# A nanobody against a MerR-family transcriptional regulator

The nanobody covered a mostly helical surface of its target, a MerR-family transcriptional regulator from Pseudomonadota, along with a neighbouring loop and strand. Hydrophobic side chains lay there among serines and charged residues. Every structure and outcome here was predicted by computation, and none was checked by experiment.

Target sequence: MKLLDISVFSELSGVSPSILRYYEEIGLIHSVARKELRLQFDTQVTTQHALISLGKMAGFSLEKIKGMLAKDGTPQ

Starting nanobody: QVQLAETGGGLVQPGGARTLSCAASESISSLKAMGWYRQAPGKPRELVAEIDDSGLLYYGDSLKGRFTISRDNAANTVNLQMNNLAPEDTALYYCNAIRIRRGEVNFYWGQGTQVTVSS

Numbering runs sequentially along each chain, without an antibody scheme. In the starting model, the nanobody's CDR3 gathered around target Ile19 and Tyr22. CDR2 reached target Ile6, Pro17, Ser18, Leu37 and Arg38, and CDR1 made a salt bridge to target Glu25. Framework residues Leu47 and Asp61 met target Pro17 and Glu11, respectively. Each candidate was built from the working design, the best so far, and compared with it.

## The loops around target Ser18 and its neighbours

The first candidate changed Ala33 to Asp in CDR1, where the alanine had only grazed target Ser18. Predicted engagement with the target fell sharply, and no reliable pose emerged. A carboxylate probably cost too much to desolvate in this tight spot.

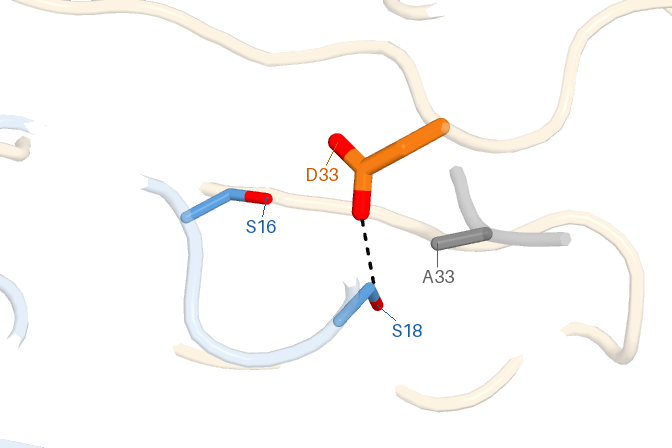
Ala33 to Asp near target Ser16 and Ser18, with the old side chain gray, the new one orange and target residues blue. The close-ups each come from a single predicted structure, whose polar contacts are dashed; the description keeps to bonds found in a majority of the models.

Next came Tyr58 to Ile in CDR2, replacing a ring that rested on target Ile6 and Pro17. The binding outlook was likely negative, and the nanobody could not be placed with confidence. Isoleucine is hydrophobic too, so the reach and flat face of the ring seemed to matter.

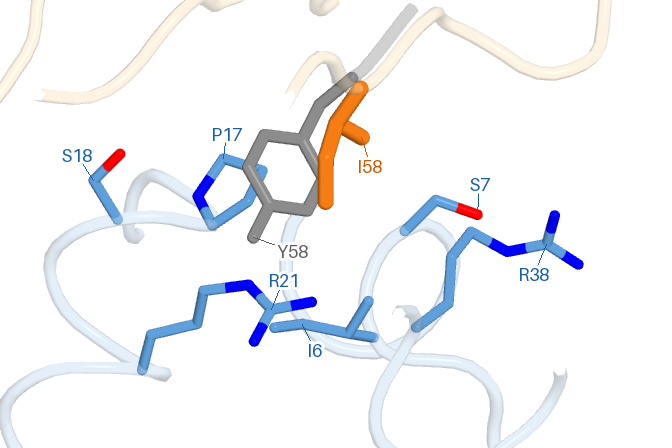
Tyr58 to Ile, with target Ile6, Pro17 and Arg38.

Gly103 to Arg added a side chain in CDR3, where the glycine had brushed target Tyr22 and Leu62. The computed effect on binding was neutral, and glycine stayed. The arginine lay near target Lys66, a like charge that presumably offered it nothing.

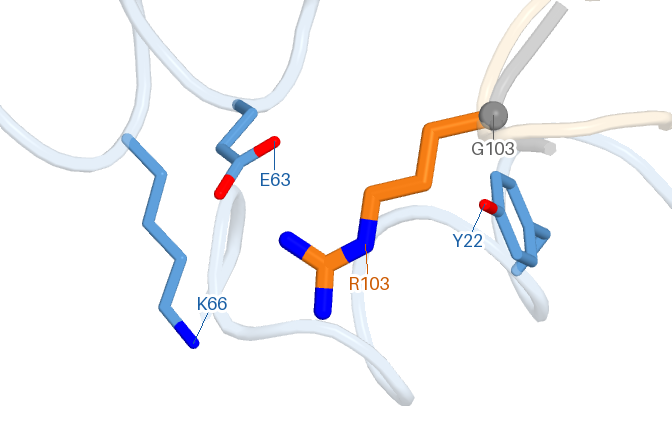
Gly103 to Arg, with target Tyr22, Glu63 and Lys66.

Ser54 to Arg altered a CDR2 residue in faint contact with target Arg21. Predicted binding strength held about level, and the mutation was not kept. The arginine formed a salt bridge with target Glu25 but also lay against the positive Arg21, and binder Leu57 lost its backbone hydrogen bond to target Arg38. Gains and costs may have cancelled.

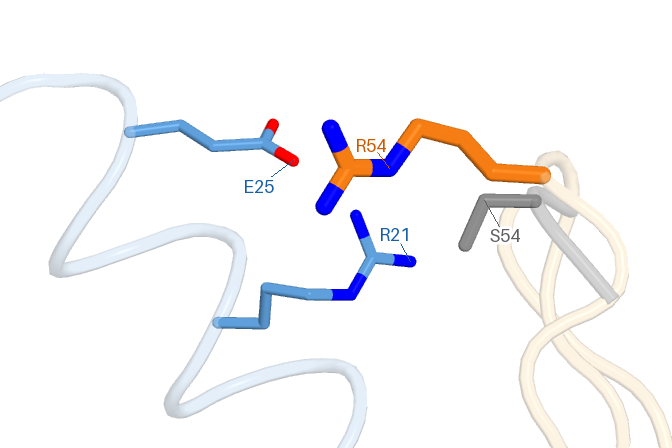
Ser54 to Arg, with target Arg21 and Glu25.

Tyr58 to Val revisited the ring covering target Ile6 and Pro17. Modelled engagement faded, with no dependable pose. Like isoleucine, valine branches close to the backbone and probably could not span the two target residues.

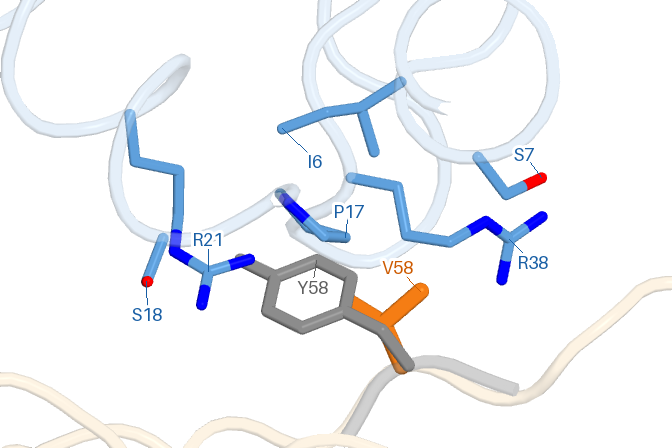
Tyr58 to Val, with target Ile6, Pro17 and Arg38.

## Along target Ser16 to Ile19

Phe107 to Glu put a charge in place of a CDR3 ring that leaned on target Ile19. The binding outlook was likely positive, and this became the working design. Glu107 still lay against Ile19, presumably through its methylenes, while binder Glu50 gained a hydrogen bond to target Ser16 and binder Val105 reached target Tyr22. The benefit may have come from this settling of the wider interface.

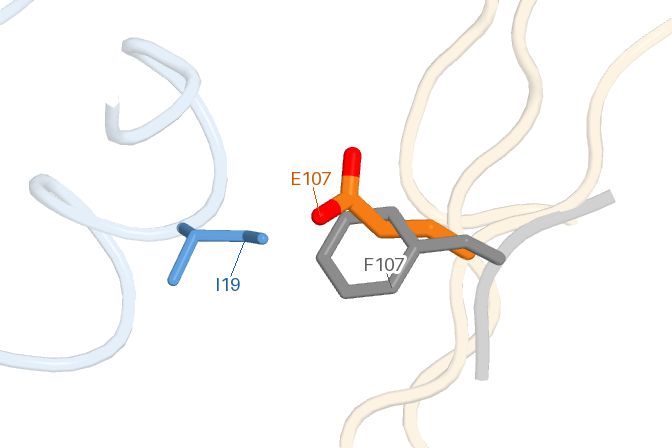
Phe107 to Glu beside target Ile19.

Glu50 to Ala shortened the CDR2 residue that hydrogen-bonded to target Ser16 and to both the side chain and backbone of target Ser18. The predicted effect was strongly unfavorable for binding, and no trustworthy pose remained. Alanine's methyl cannot accept hydrogen bonds, which suggested that the carboxylate had anchored the nanobody.

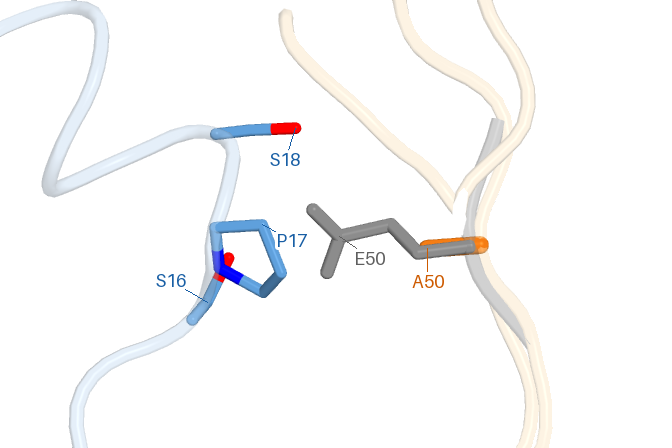
Glu50 to Ala, laid onto the earlier design's pose, with target Ser16, Pro17 and Ser18.

One candidate combined Tyr58 to Arg with Ile98 to Ser. The tyrosine had covered target Ile6 and Pro17, and the CDR3 isoleucine had met target Ile19. Computed binding strength shrank greatly, leaving the pose uncertain. Two hydrophobic contacts were probably lost together, though their shares could not be separated.

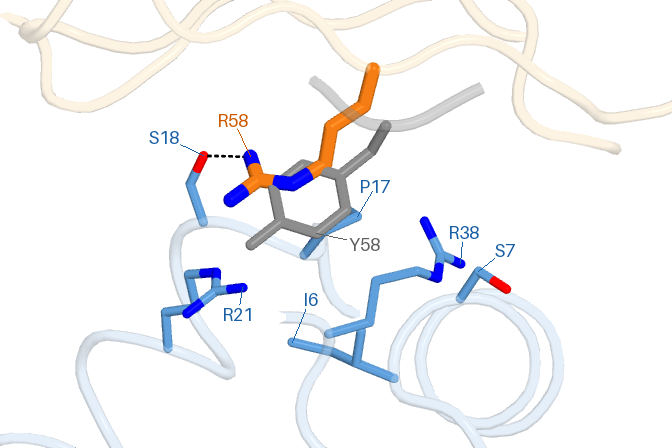
Tyr58 to Arg, with target Ile6, Pro17 and Arg38.

Ala33 to Ile enlarged the small residue skimming target Ser18. Predicted engagement weakened. The isoleucine only brushed target Ser18 and Tyr22, but the pose shifted. Binder Tyr37 picked up target Pro17 and the Ser18 backbone, and binder Lys32 met target Tyr22. Meanwhile binder Leu47 left Pro17, and Glu50 lost its bonds to target Ser16 and the Ser18 backbone. The added bulk seemed to lever the nanobody off its anchor.

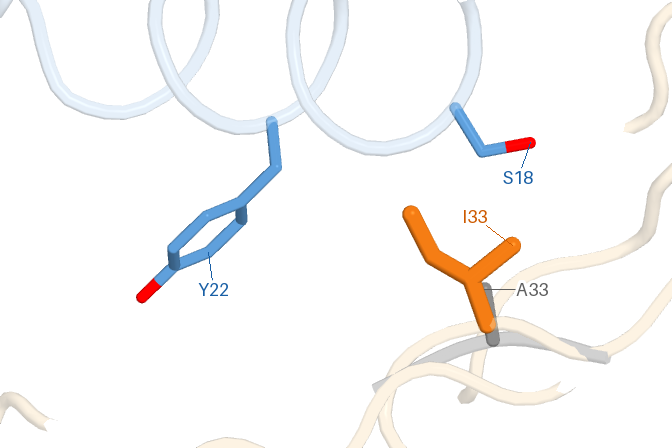
Ala33 to Ile, with the old binder laid onto the new pose beside target Ser18 and Tyr22.

## The flanks at target Arg38 and Tyr22

Leu57 to Phe came with Ile100 to Met. The CDR2 leucine had made a backbone hydrogen bond to target Arg38, and the CDR3 isoleucine had rested on target Tyr22. The binding outlook was likely negative. Phe57 scarcely reached Arg38, while Met100 touched target Ile19 and Tyr22, and binder Gly103 gained a backbone hydrogen bond to that tyrosine. These contacts did not clearly explain the decline.

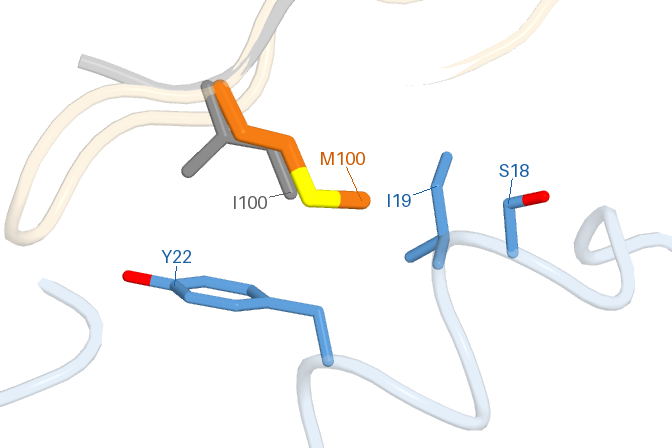
Ile100 to Met, with target Ser18, Ile19 and Tyr22.

Another pair was Leu56 to Gln and Ile100 to Phe. The leucine had lain against target Arg21 and Leu37, and the isoleucine against target Tyr22. The modelled effect was unfavorable for binding. Phe100 stayed on Tyr22, but Gln56 found no lasting partner. Lost hydrophobic packing was a plausible cause, although the larger ring could have contributed.

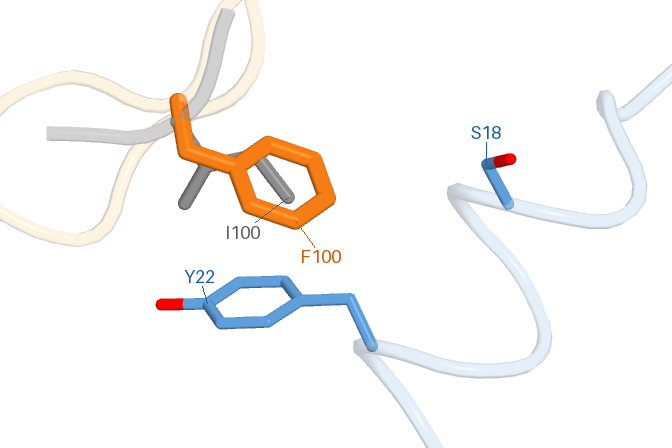
Ile100 to Phe, with target Ser18 and Tyr22.

Leu57 to Asp changed only the residue whose backbone bonded to target Arg38. Predicted binding strength stayed much the same, and the working design kept its leucine. Aspartate preserved the bond and added a salt bridge to Arg38, perhaps earning little more than it cost to strip water from the charges.

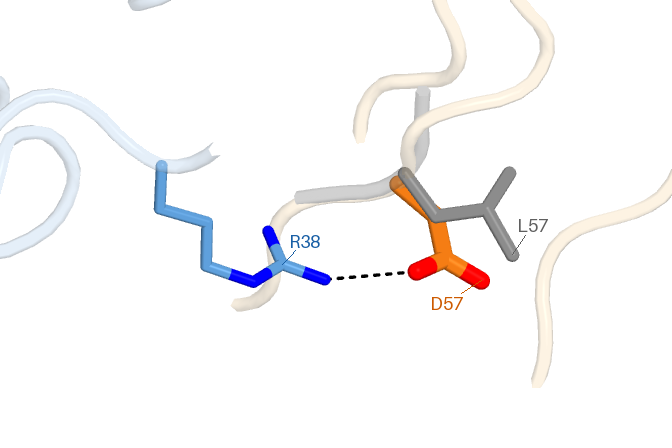
Leu57 to Asp beside target Arg38.

Leu57 to Phe was then tried alone at the same contact with target Arg38. Computed engagement remained steady, and the mutation was not adopted. Phe57 made no persistent contact, so the position appeared tolerant. That pointed to Met100, alone or in combination, as the liability in the earlier pair, possibly because methionine is more flexible than isoleucine.

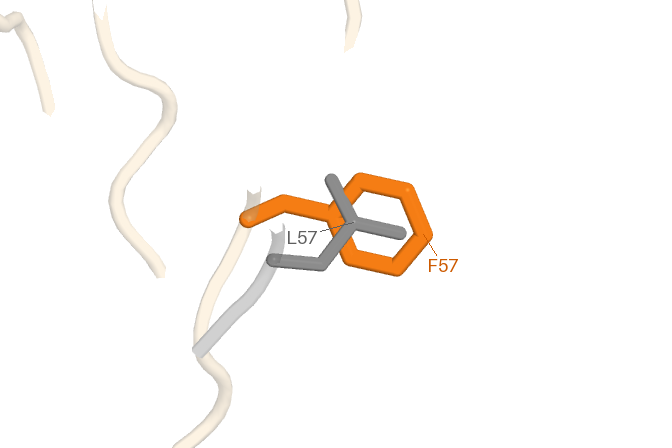
Leu57 to Phe, with no target residue close enough to be drawn.

## CDR3 and the helix bearing target Ile19

Val105 to Trp placed a large ring where valine had touched target Ile19 and Tyr22. The predicted binding outlook was strongly positive, and this became the working design. Tryptophan packed against target Ile19, Tyr23 and Lys56 and hydrogen-bonded to Tyr23. Binder Gly103 gained a backbone bond to target Tyr22, and binder Glu104 formed a salt bridge with target Lys56 and met Ser61. The indole, a broad surface with one polar NH, apparently filled space beyond valine's reach and seated the loop.

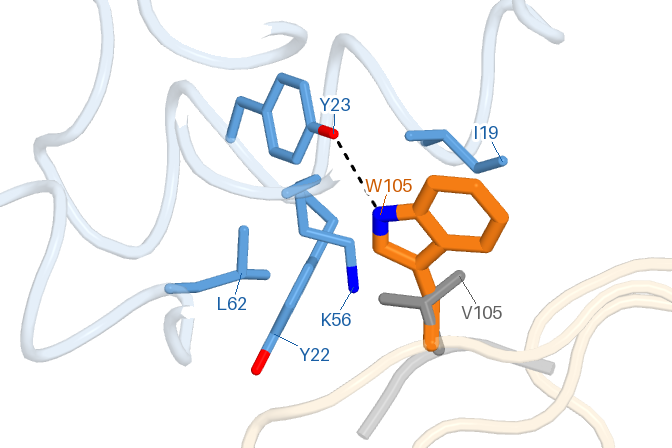
Val105 to Trp among target Ile19, Tyr22, Tyr23, Lys56 and Leu62.

Ile100 to Tyr and Trp105 to Phe were made together, replacing the contact on target Tyr22 and the indole against target Ile19, Tyr23 and Lys56. The computed effect was highly unfavorable for binding. Tyr100 packed against and hydrogen-bonded to Tyr22, while Phe105 touched target Ile19, Tyr22 and Leu62 but missed Tyr23 and Lys56. Despite a few new contacts elsewhere, binder Lys32 lost its salt bridge, Glu50 its bond to target Ser16, and Leu56 its hold on target Leu37. Binder Glu46 also approached the like charge of target Glu11. Removing the indole probably hurt, but neither mutation was isolated.

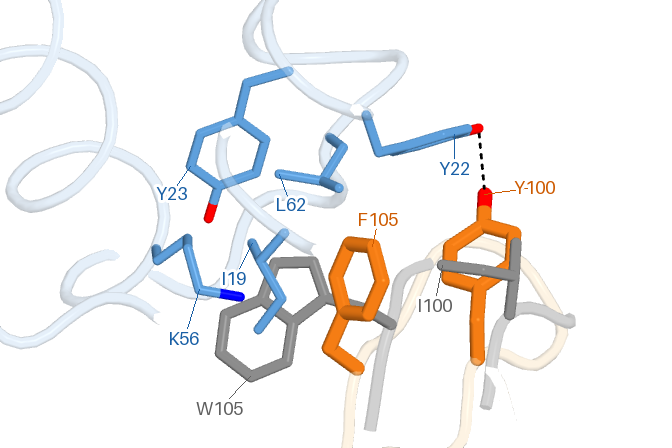
Trp105 to Phe and Ile100 to Tyr, with target Ile19, Tyr22, Tyr23, Lys56 and Leu62.

## CDR1 and the surrounding charges

Lys32 to Gly was paired with Glu107 to Arg. The lysine had formed a salt bridge with target Glu25, and the glutamate had rested on target Ile19. Predicted binding strength dropped steeply. Gly32 had no stable contact, and Arg107 bonded instead to the backbone of target Gly14. Binder Glu50 lost target Ser16 and binder Leu56 lost target Leu37, although Asp61 no longer crowded the like charge of target Glu11. The missing salt bridge, the charge reversal or both could have been responsible.

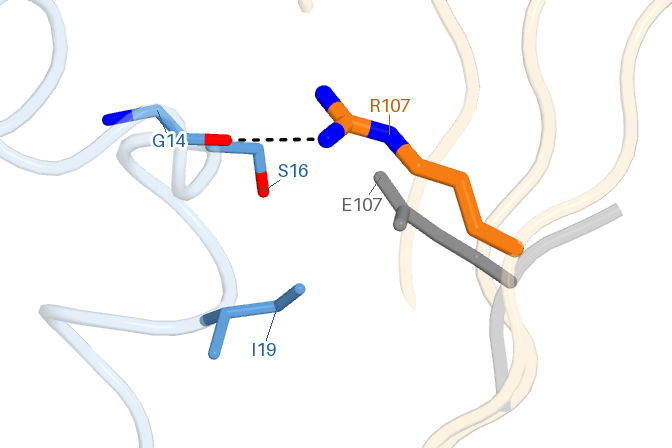
Glu107 to Arg, with target Gly14, Ser16 and Ile19.

Ala33 to Gly was combined with Leu57 to Asp. In the working design, the old residues only grazed target Ser18 and Arg38, respectively. Modelled engagement intensified, and both mutations were kept. Asp57 made a backbone hydrogen bond and a salt bridge to Arg38, while Gly33 still hardly touched Ser18. Binder Lys32, Glu50 and Ile98 gained packing against target Ser18, Pro17 and Ser16, respectively. In exchange, binder Glu50, Leu56 and Glu107 gave up their respective contacts with target Ser16, Arg21 and Ile19. Glycine may have allowed a closer fit, but aspartate had been tried alone only before Trp105 arrived, so neither could take sole credit.

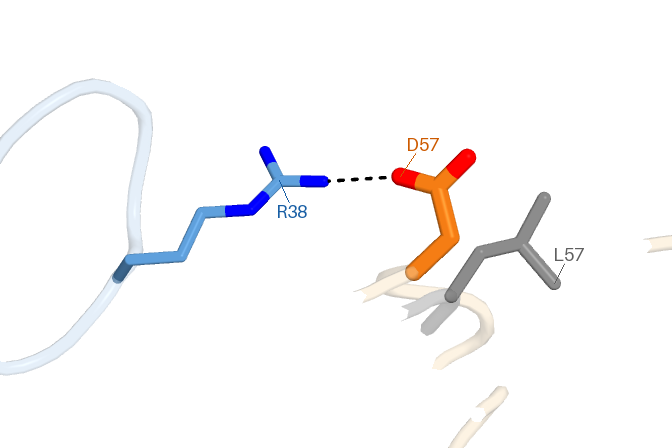
Leu57 to Asp, with target Arg38.

## The whole interface

The best design overall carried Ala33 to Gly, Leu57 to Asp, Val105 to Trp and Phe107 to Glu. It was predicted to bind far better than the start, with a confidently modelled interface.

Final nanobody: QVQLAETGGGLVQPGGARTLSCAASESISSLKGMGWYRQAPGKPRELVAEIDDSGLDYYGDSLKGRFTISRDNAANTVNLQMNNLAPEDTALYYCNAIRIRRGEWNEYWGQGTQVTVSS

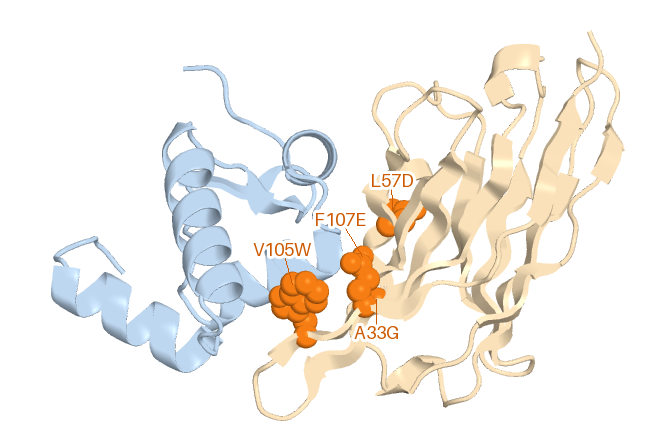
The final complex, with the target pale blue, the binder pale orange and the side chains that differ from the start as orange spheres.

The predictions favored three main supports on the binder: a carboxylate at 50 to hydrogen-bond with target Ser18, a tyrosine at 58 over target Ile6 and Pro17, and a tryptophan at 105 against target Ile19, Tyr23 and Lys56. Around them, the preferred design kept aliphatic Leu56, Ile98 and Ile100 on target Leu37, Ile19 and Tyr22, with a tiny residue at 33 and glutamate at 107. Its charges complemented the target's: binder Lys32 met Glu25, binder Asp52 and Asp53 met Arg21, binder Asp57 met Arg38, and binder Glu104 met Lys56.

The predictions argued against bulk or negative charge at binder position 33, short branched residues at 58, and removal of the carboxylate at 50. Replacements at 32, 56, 98 and 100 also fared poorly, though only ever tried in pairs. An extra salt bridge from 54 or 57 was not expected to improve binding by itself in the designs where it was tried alone.